Researcher: The target is a bacterial transposase IS200-like domain-containing protein.

Target sequence: MSRSIPFEINETYHVYNRGIEKRVTFESEPDYIRMMLLLLVANSSHPVTIRNLLRNYQGRTLVQLAKIFKEEVPEDKIVDVLAYCLMPNHIHLVLSQRVEGGISKYLQKVLTAYTMYFNKKYERTGVLFQGTTKSQHIDDESQYLHIFDYVHKNPISLIQSDWKEKGVRDKKKVLTFLEEYQYGSYRDFTNEKSVTRSILALNEIENLDNIKLRL

Starting minibinder: MTYEELFEKVFEKFAKENSDFLSSPELIKDFYTHVLEPYNLSGLGDGNLSEEELEKMFKTAFEMFKEDYQ

The two are predicted to dock like this:
């Protein structure tokens, strides 16, 4: 049930996991939105049944589900989600632990529930993510600022695959793309009306105004 | 039988078949929690899974559960 080196309360970690064998883990917009819904509602010490939340909704876009993201914010959160980015074949999270065992519980609930959803939808069996979730303890101010920049820039690879080696070719195009990328938290940082802002514990981010992209 | 009764029946069968790992009441209870909570979050409840589909789901969840205990 526990990791060999447990996460510590009030400490911040960068967490990431990749699909097994380079598998695409988000094949359509509804898959991304399902994961974002899980990031919100799994953040609770109480059980939640996602089918009950979706009962009266016919569409599965962020706009069509906006009421859930506004109204179903758990009161009893077990982690603080500081940033997230969903890429086609991997995920990045920046998490702080609110309760003992909170990060491990949150990840187990999110990743297992998503795998169950994905396997049923695409008629597969077996694990979807690599077995060991990778984590890095963020324990100084420089690493803290860097990790937000790192996580938020991940989607650049979708429009320029060699950007890490060659630098960004068109900074304006990249900035616009990142501000519009629905499956990452940069949009939540820059747009106060973003539906998915409720996933984040923005009030727990130190010096939020200093969190800026470095293109 | 109710869907909840089917779920419990299939879980008990799965736990019995994997008693080499699920060897104590505490482990069985821990695994049950690691299945039930994600299942409710997955949106698959309310009779949408056959017995065979439940077995496949439990097997996948068990693979993930065992990784945390090794």
């Amino acid at each position: 049930m526990s990791r060999s080196i447990p996460f510590e309360i009030n400490e911040t970690y960068h967490v990431y996991n990749r699909g097994i064998e380079k598998r695409v883990t988000f094949e359509s917009e509804p898959d991304y939105i399902r994961m974002m819904l899980l990031l919100l509602v799994a953040n609770s010490s109480h059980p939640v049944t996602i089918r009950n939340l979706l009962r009266n909704y016919q569409g599965r876009t962020l706009v069509q589900l906006a009421k859930i993201f506004k109204e179903e914010v758990p009161e009893d959160k077990i982690v603080d989600v500081l940033a997230y980015c969903l890429m086609p074949n991997h995920i990045h999270l920046v998490l702080s632990q609110r309760v003992e065992g909170g990060i491990s519980k949150y990840l187990q609930k999110v990743l297992t529930a998503y795998t169950m959803y994905f396997n049923k939808k695409y008629e597969r069996t077996g694990v979807l993510f690599q077995g060991t979730t990778k984590s890095q303890h963020i324990d100084d101010e420089s690493q803290y600022l860097h990790i937000f920049d790192y996580v938020h820039k991940n989607p650049i690879s979708l429009i320029q695959s060699d950007w890490k080696e060659k630098g960004v070719r068109d900074k304006k195009k990249v900035l616009t793309f990142l501000e519009e990328y629905q499956y990452g938290s940069y949009r939540d940082f820059t747009n106060e009306k973003s539906v998915t802002r409720s996933i984040l514990a923005l009030n727990e981010i130190e010096n939020l105004d200093n969190i800026k992209l470095r293109l | 039988m109710t869907y909840e009764e089917l779920f419990e029946k299939v879980f008990e069968k799965f736990a019995k078949e994997n008693s080499d790992f699920l060897s104590s009441p505490e482990l069985i209870k821990d695994f049950y929690t690691h299945v039930l909570e994600p299942y409710n979050l997955s949106g698959l409840g309310d009779g949408n899974l056959s017995e065979e589909e439940l077995e496949k789901m439990f097997k996948t969840a068990f693979e993930m559960f065992k990784e945390d205990y090794q």

Modeller: Every structure and outcome here is a computed view of the interface, with nothing measured in a lab.

Researcher: What does phenylalanine in place of the binder's Asp30 do?

Modeller: Predicted binding is much weaker. Neither residue, in helix 2, holds a steady target contact, so the effect may be indirect. The binder's Thr33 takes over His34's hydrogen bond to the backbone partner it shares with the target, at Gln108, and its loop loses packing on target Arg51 and Lys120. We keep the starting binder as the working design.

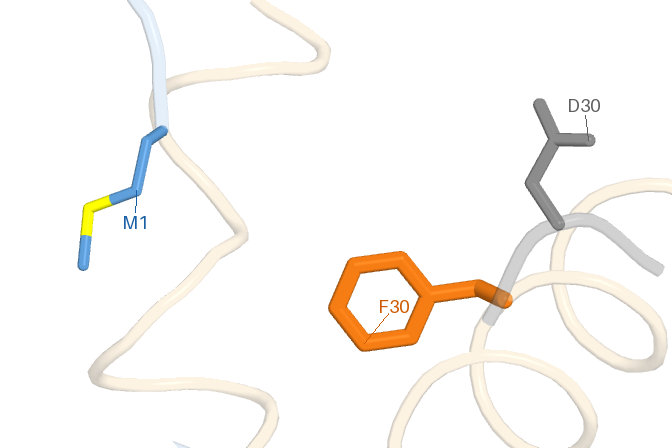
Phenylalanine in place of Asp30 with target Met1, showing the old side chain in gray, the new in orange and target residues in blue. These views use one predicted model apiece and draw its polar contacts as dashes; the text follows the consensus of the predictions, so the two can differ.

Researcher: How about methionine in place of Leu41, with tryptophan in place of both Ser42 and Gly43?

Modeller: That mutant ranks far worse. Met41 loses leucine's contact with target Leu38. Trp42 lies against target Lys120, giving up serine's backbone hydrogen bond to Arg34 and its packing on Ala113 and Met116. Trp43 picks up the Arg34 bond, but two large rings may be too much where helix 2 ends.

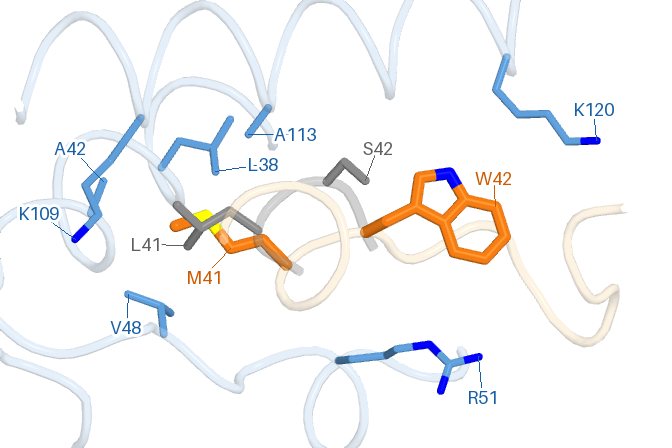
Methionine in place of Leu41 and tryptophan in place of Ser42, with target Leu38, Ala113 and Lys120.

Researcher: And lysine in place of Thr60, in helix 3?

Modeller: It is predicted to weaken binding sharply, and the binder cannot be placed reliably. Threonine hydrogen-bonds to the backbone of target Gly126 and rests against Gly126 and Val127. A long, charged chain probably cannot reproduce that close fit.

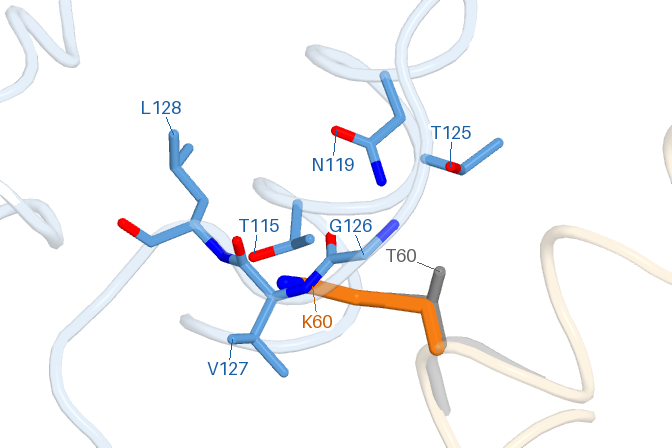
Lysine in place of Thr60, overlaid on the working design's pose, with target Gly126 and Val127.

Researcher: What about methionine in place of Glu37 and alanine in place of Leu49?

Modeller: Predicted binding is far weaker. Met37 packs on target Lys109, which glutamate only grazed, but Ala49 in the loop loses leucine's contact with target Lys120. Removing a negative charge near lysines could hurt, as could the lost packing.

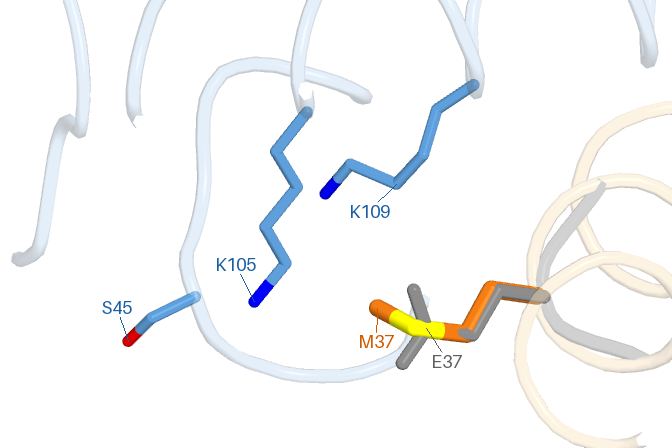
Methionine in place of Glu37, with target Lys105 and Lys109.

Researcher: Next, glutamine in place of Thr33 and tyrosine in place of His34?

Modeller: This ranks better and becomes the working design. Position 33 has no steady target contact either way, and Tyr34 keeps histidine's packing and backbone hydrogen bond with target Gln108. The contacts don't explain the gain, and neither swap can claim it alone.

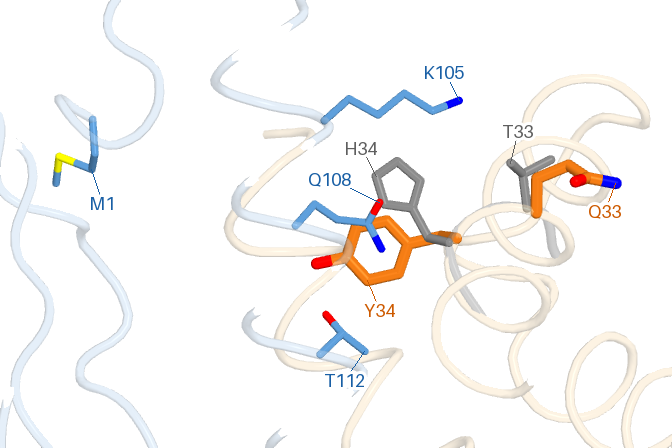
Tyrosine in place of His34 and glutamine in place of Thr33, with target Gln108 and Thr112.

Researcher: Now aspartate in place of Pro38, glutamine in place of Asn40 and aspartate in place of Asn48?

Modeller: Predicted binding is much weaker, with no trustworthy arrangement of the complex. Pro38 sat against target Thr112, Ala113 and Met116, a largely nonpolar patch where burying a charge could be costly. Asn40 bonded to target Ile50, and Asn48 only brushed Lys120. Any of the swaps could contribute.

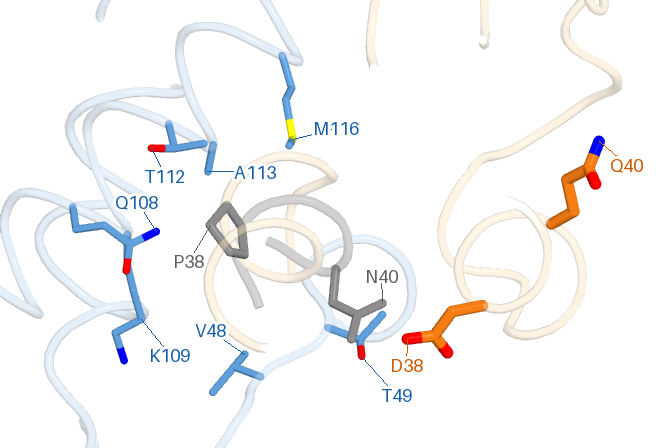
Aspartate in place of Pro38 and glutamine in place of Asn40, overlaid on the working design's pose, with target Thr49, Thr112, Ala113 and Met116.

Researcher: What if it's glycine in place of Pro38, glutamine in place of Asn40 and glutamine in place of Glu67?

Modeller: Predicted binding is stronger, and all three carry forward. Gly38 only skims the patch proline covered, so close packing there appears dispensable. Gln40 keeps the backbone-to-backbone hydrogen bond with target Ile50, and position 67 stays at the edge of target Gly131. The binder's Glu37 now hydrogen-bonds to target Gln108 as Tyr34's bond there disappears. Helix 2 may settle differently without proline, though no swap is isolated.

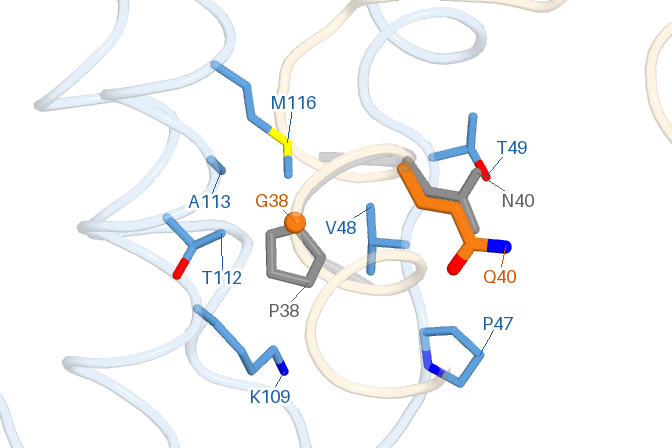
Glutamine in place of Asn40 and glycine in place of Pro38, with target Thr49, Thr112, Ala113 and Met116.

Researcher: How do valine in place of Thr60 and proline in place of Glu63 fare?

Modeller: They rank far worse. Valine resembles threonine in shape and packs on target Thr115 and Gly126, but has no hydroxyl to bond with the Gly126 backbone. Pro63 loses a faint contact with target Val127 and may also distort helix 3.

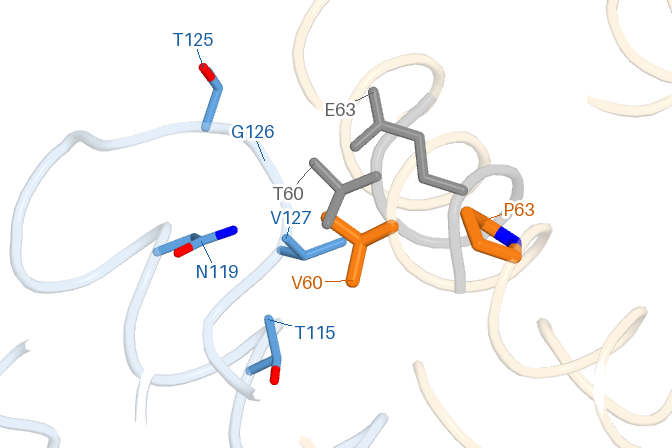
Valine in place of Thr60 and proline in place of Glu63, with target Thr115, Gly126 and Val127.

Researcher: Phenylalanine in place of Leu41, along with aspartate in place of Glu53?

Modeller: The pair is predicted to weaken binding greatly. Phe41 reaches target Val41 and Pro47 but leaves Leu38, while Asp53 retains the salt bridge to target Lys120. The ring may fit the hydrophobic pocket less well, or the shorter acid may strain to reach its partner.

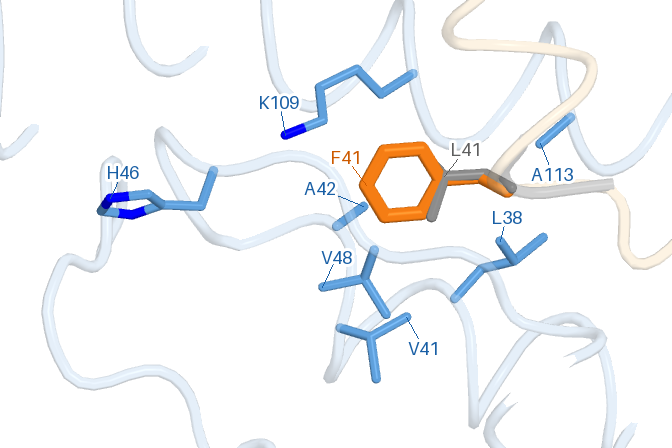
Phenylalanine in place of Leu41, with target Leu38, Val41, Ala42 and Val48.

Researcher: And methionine in place of Lys56?

Modeller: Predicted binding is essentially unchanged, so Lys56 stays. Both side chains pack on target Thr125 from helix 3, suggesting that the long chain matters more than its charge.

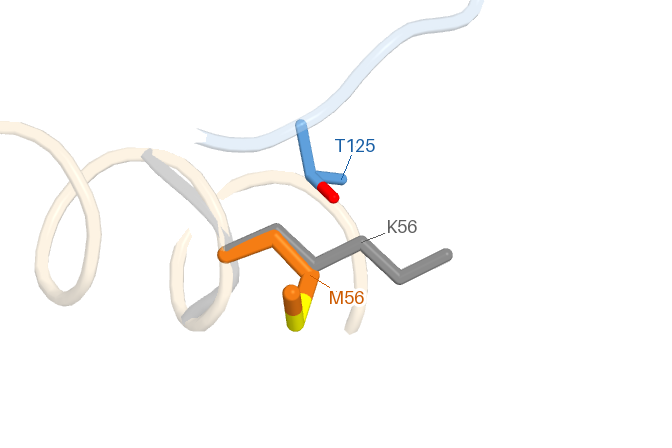
Methionine in place of Lys56, with target Thr125.

Researcher: What about glutamate in place of Asp46?

Modeller: It ranks about the same and isn't kept. In the working design this loop aspartate only grazes target Arg51, and glutamate makes no steady contact, so little seems to be at stake.

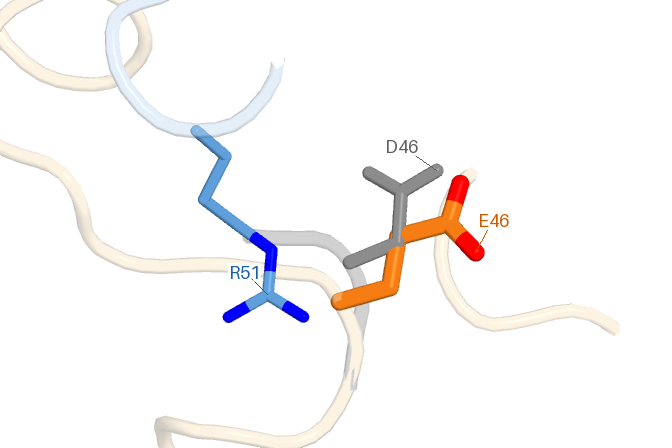
Glutamate in place of Asp46, with target Arg51.

Researcher: Suppose we put phenylalanine in place of Ser42, valine in place of Thr60 and aspartate in place of Gln70?

Modeller: Predicted binding is far weaker. Phe42 packs on target Met116, Tyr117 and Lys120, but the hydrogen bond to Arg34 goes, as does the binder's backbone link to Ile50. Val60 again lacks the bond to target Gly126, while position 70 stays peripheral. The new packing probably cannot make up for those polar anchors.

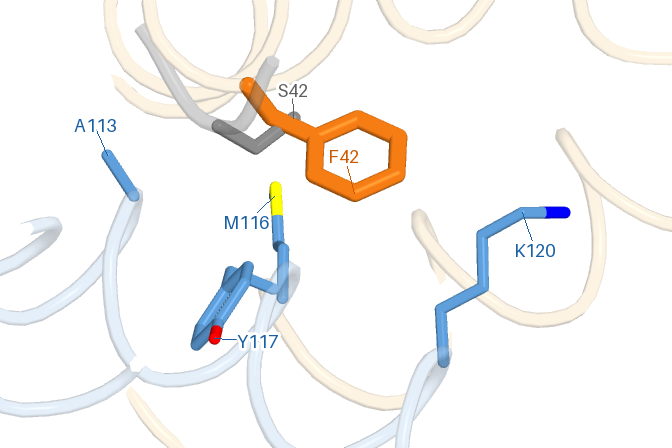
Phenylalanine in place of Ser42, with target Ala113, Met116, Tyr117 and Lys120.

Researcher: What happens with asparagine in place of Gln40?

Modeller: Restoring the original residue leaves predicted binding about level, and Gln40 stays. Either amide permits the bond to target Ile50, which runs between backbones. The earlier gain therefore probably owed more to position 38, position 67 or both.

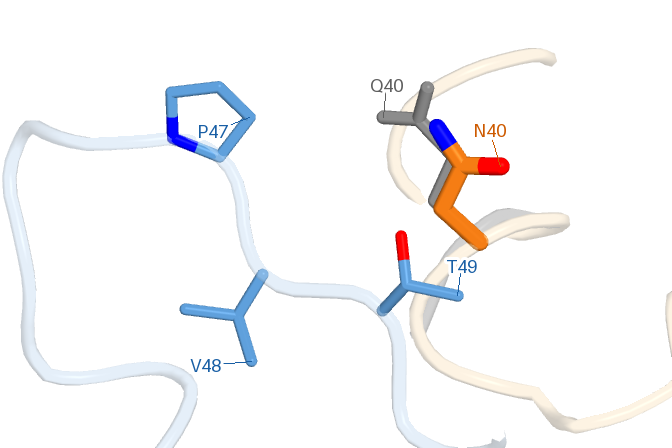
Asparagine in place of Gln40, with target Pro47, Val48 and Thr49.

Researcher: And aspartate in place of Asn48, on its own?

Modeller: This is predicted to strengthen binding, and it joins the working design. Asp48 keeps the backbone hydrogen bond to target Lys120 and adds a salt bridge to Arg51, which also gains a backbone bond with the binder's Gly43. A negative charge of nearly the same shape seems to secure the loop between these basic residues. It also makes Asp38 the likelier culprit in the earlier mutant containing both aspartates.

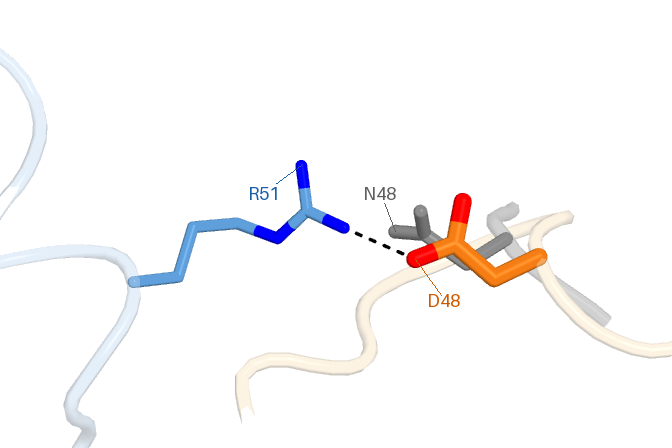
Aspartate in place of Asn48, with target Arg51.

Researcher: How about tryptophan in place of Glu37 and asparagine in place of Leu41?

Modeller: The mutant ranks far worse. Trp37 moves onto target Leu38 and Lys109, where leucine sat, abandoning glutamate's salt bridge to Lys105 and hydrogen bond to Gln108. Asn41 bonds to target Arg34 and Ile50, while binder residues 40 and 42 lose their bonds to that pair. This suggests the segment slips out of register, despite the ring's broad packing.

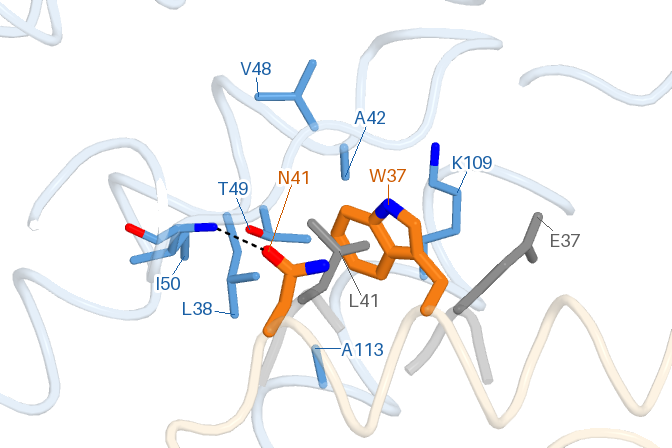
Asparagine in place of Leu41 and tryptophan in place of Glu37, with target Leu38, Ile50 and Lys109.

Researcher: Lysine in place of both Gln40 and Ser42?

Modeller: Predicted binding is much weaker, and the binder's position becomes uncertain. The original residues held backbone bonds to target Ile50 and Arg34. Positive charges near Arg34 and Arg51 may be repelled, and lysine may be too long for serine's spot against target Ala113 and Met116.

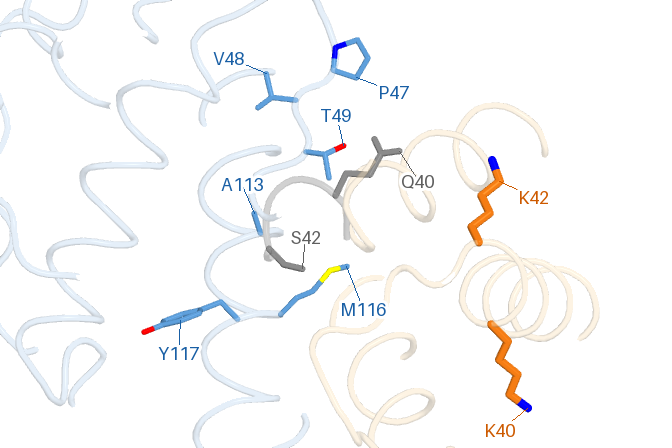
Lysine in place of Ser42 and Gln40, overlaid on the working design's pose, with target Thr49, Ala113 and Met116.

Researcher: And tryptophan in place of Met57 with threonine in place of Asp68?

Modeller: These helix 3 swaps rank far worse. Trp57 keeps methionine's contact with target Met116 and adds Thr112, while Thr68 loses a slight touch on Gln108. The binder's Ser42 comes off target Ala113 and its Gly43 loses the Arg51 bond, so the ring may be crowding that segment.

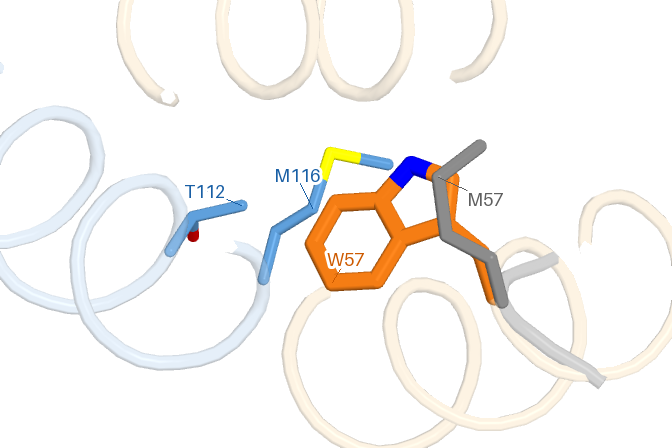
Tryptophan in place of Met57, with target Thr112 and Met116.

Researcher: Which design comes out best overall?

Modeller: The one carrying Gln33, Tyr34, Gly38, Gln40, Asp48 and Gln67. It ranks far better than the start, with a confidently predicted interface.

Final sequence: MTYEELFEKVFEKFAKENSDFLSSPELIKDFYQYVLEGYQLSGLGDGDLSEEELEKMFKTAFEMFKQDYQ

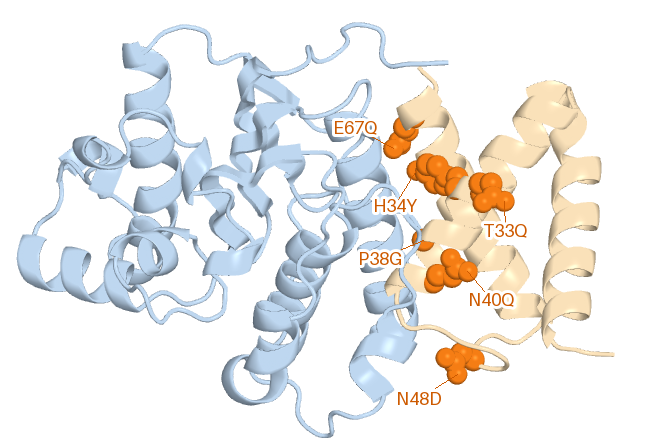
The final complex, with the target in pale blue, the binder in pale orange and side chains that differ from the start as orange spheres.

Researcher: So what does this target want from a binder?

Modeller: The predictions favor acids facing its basic residues: binder Glu37 at target Lys105, Asp48 at Arg51 and Glu53 at Lys120. They favor moderate hydrophobic side chains, with Leu41 against target Leu38 and Val48, Leu49 on Lys120, Met57 on Met116 and Met64 on Leu111, Thr112 and Thr115. Binder Tyr34 lies across target Gln108 and Thr112.

They also favor small residues at binder positions 38, 42 and 43, intact backbone bonds to target Arg34, Ile50 and Arg51, and threonine's hydroxyl at 60 for the Gly126 backbone. Positions 40, 46 and 56 tolerate the similar-sized replacements tried.

They disfavor lysine at 60, phenylalanine at 30 and, less certainly because those swaps came in groups, charge at 38 and bulk at 37, 41, 42, 43 or 57. Extra packing is not predicted to pay when it costs the hydrogen bonds and salt bridges that position the binder.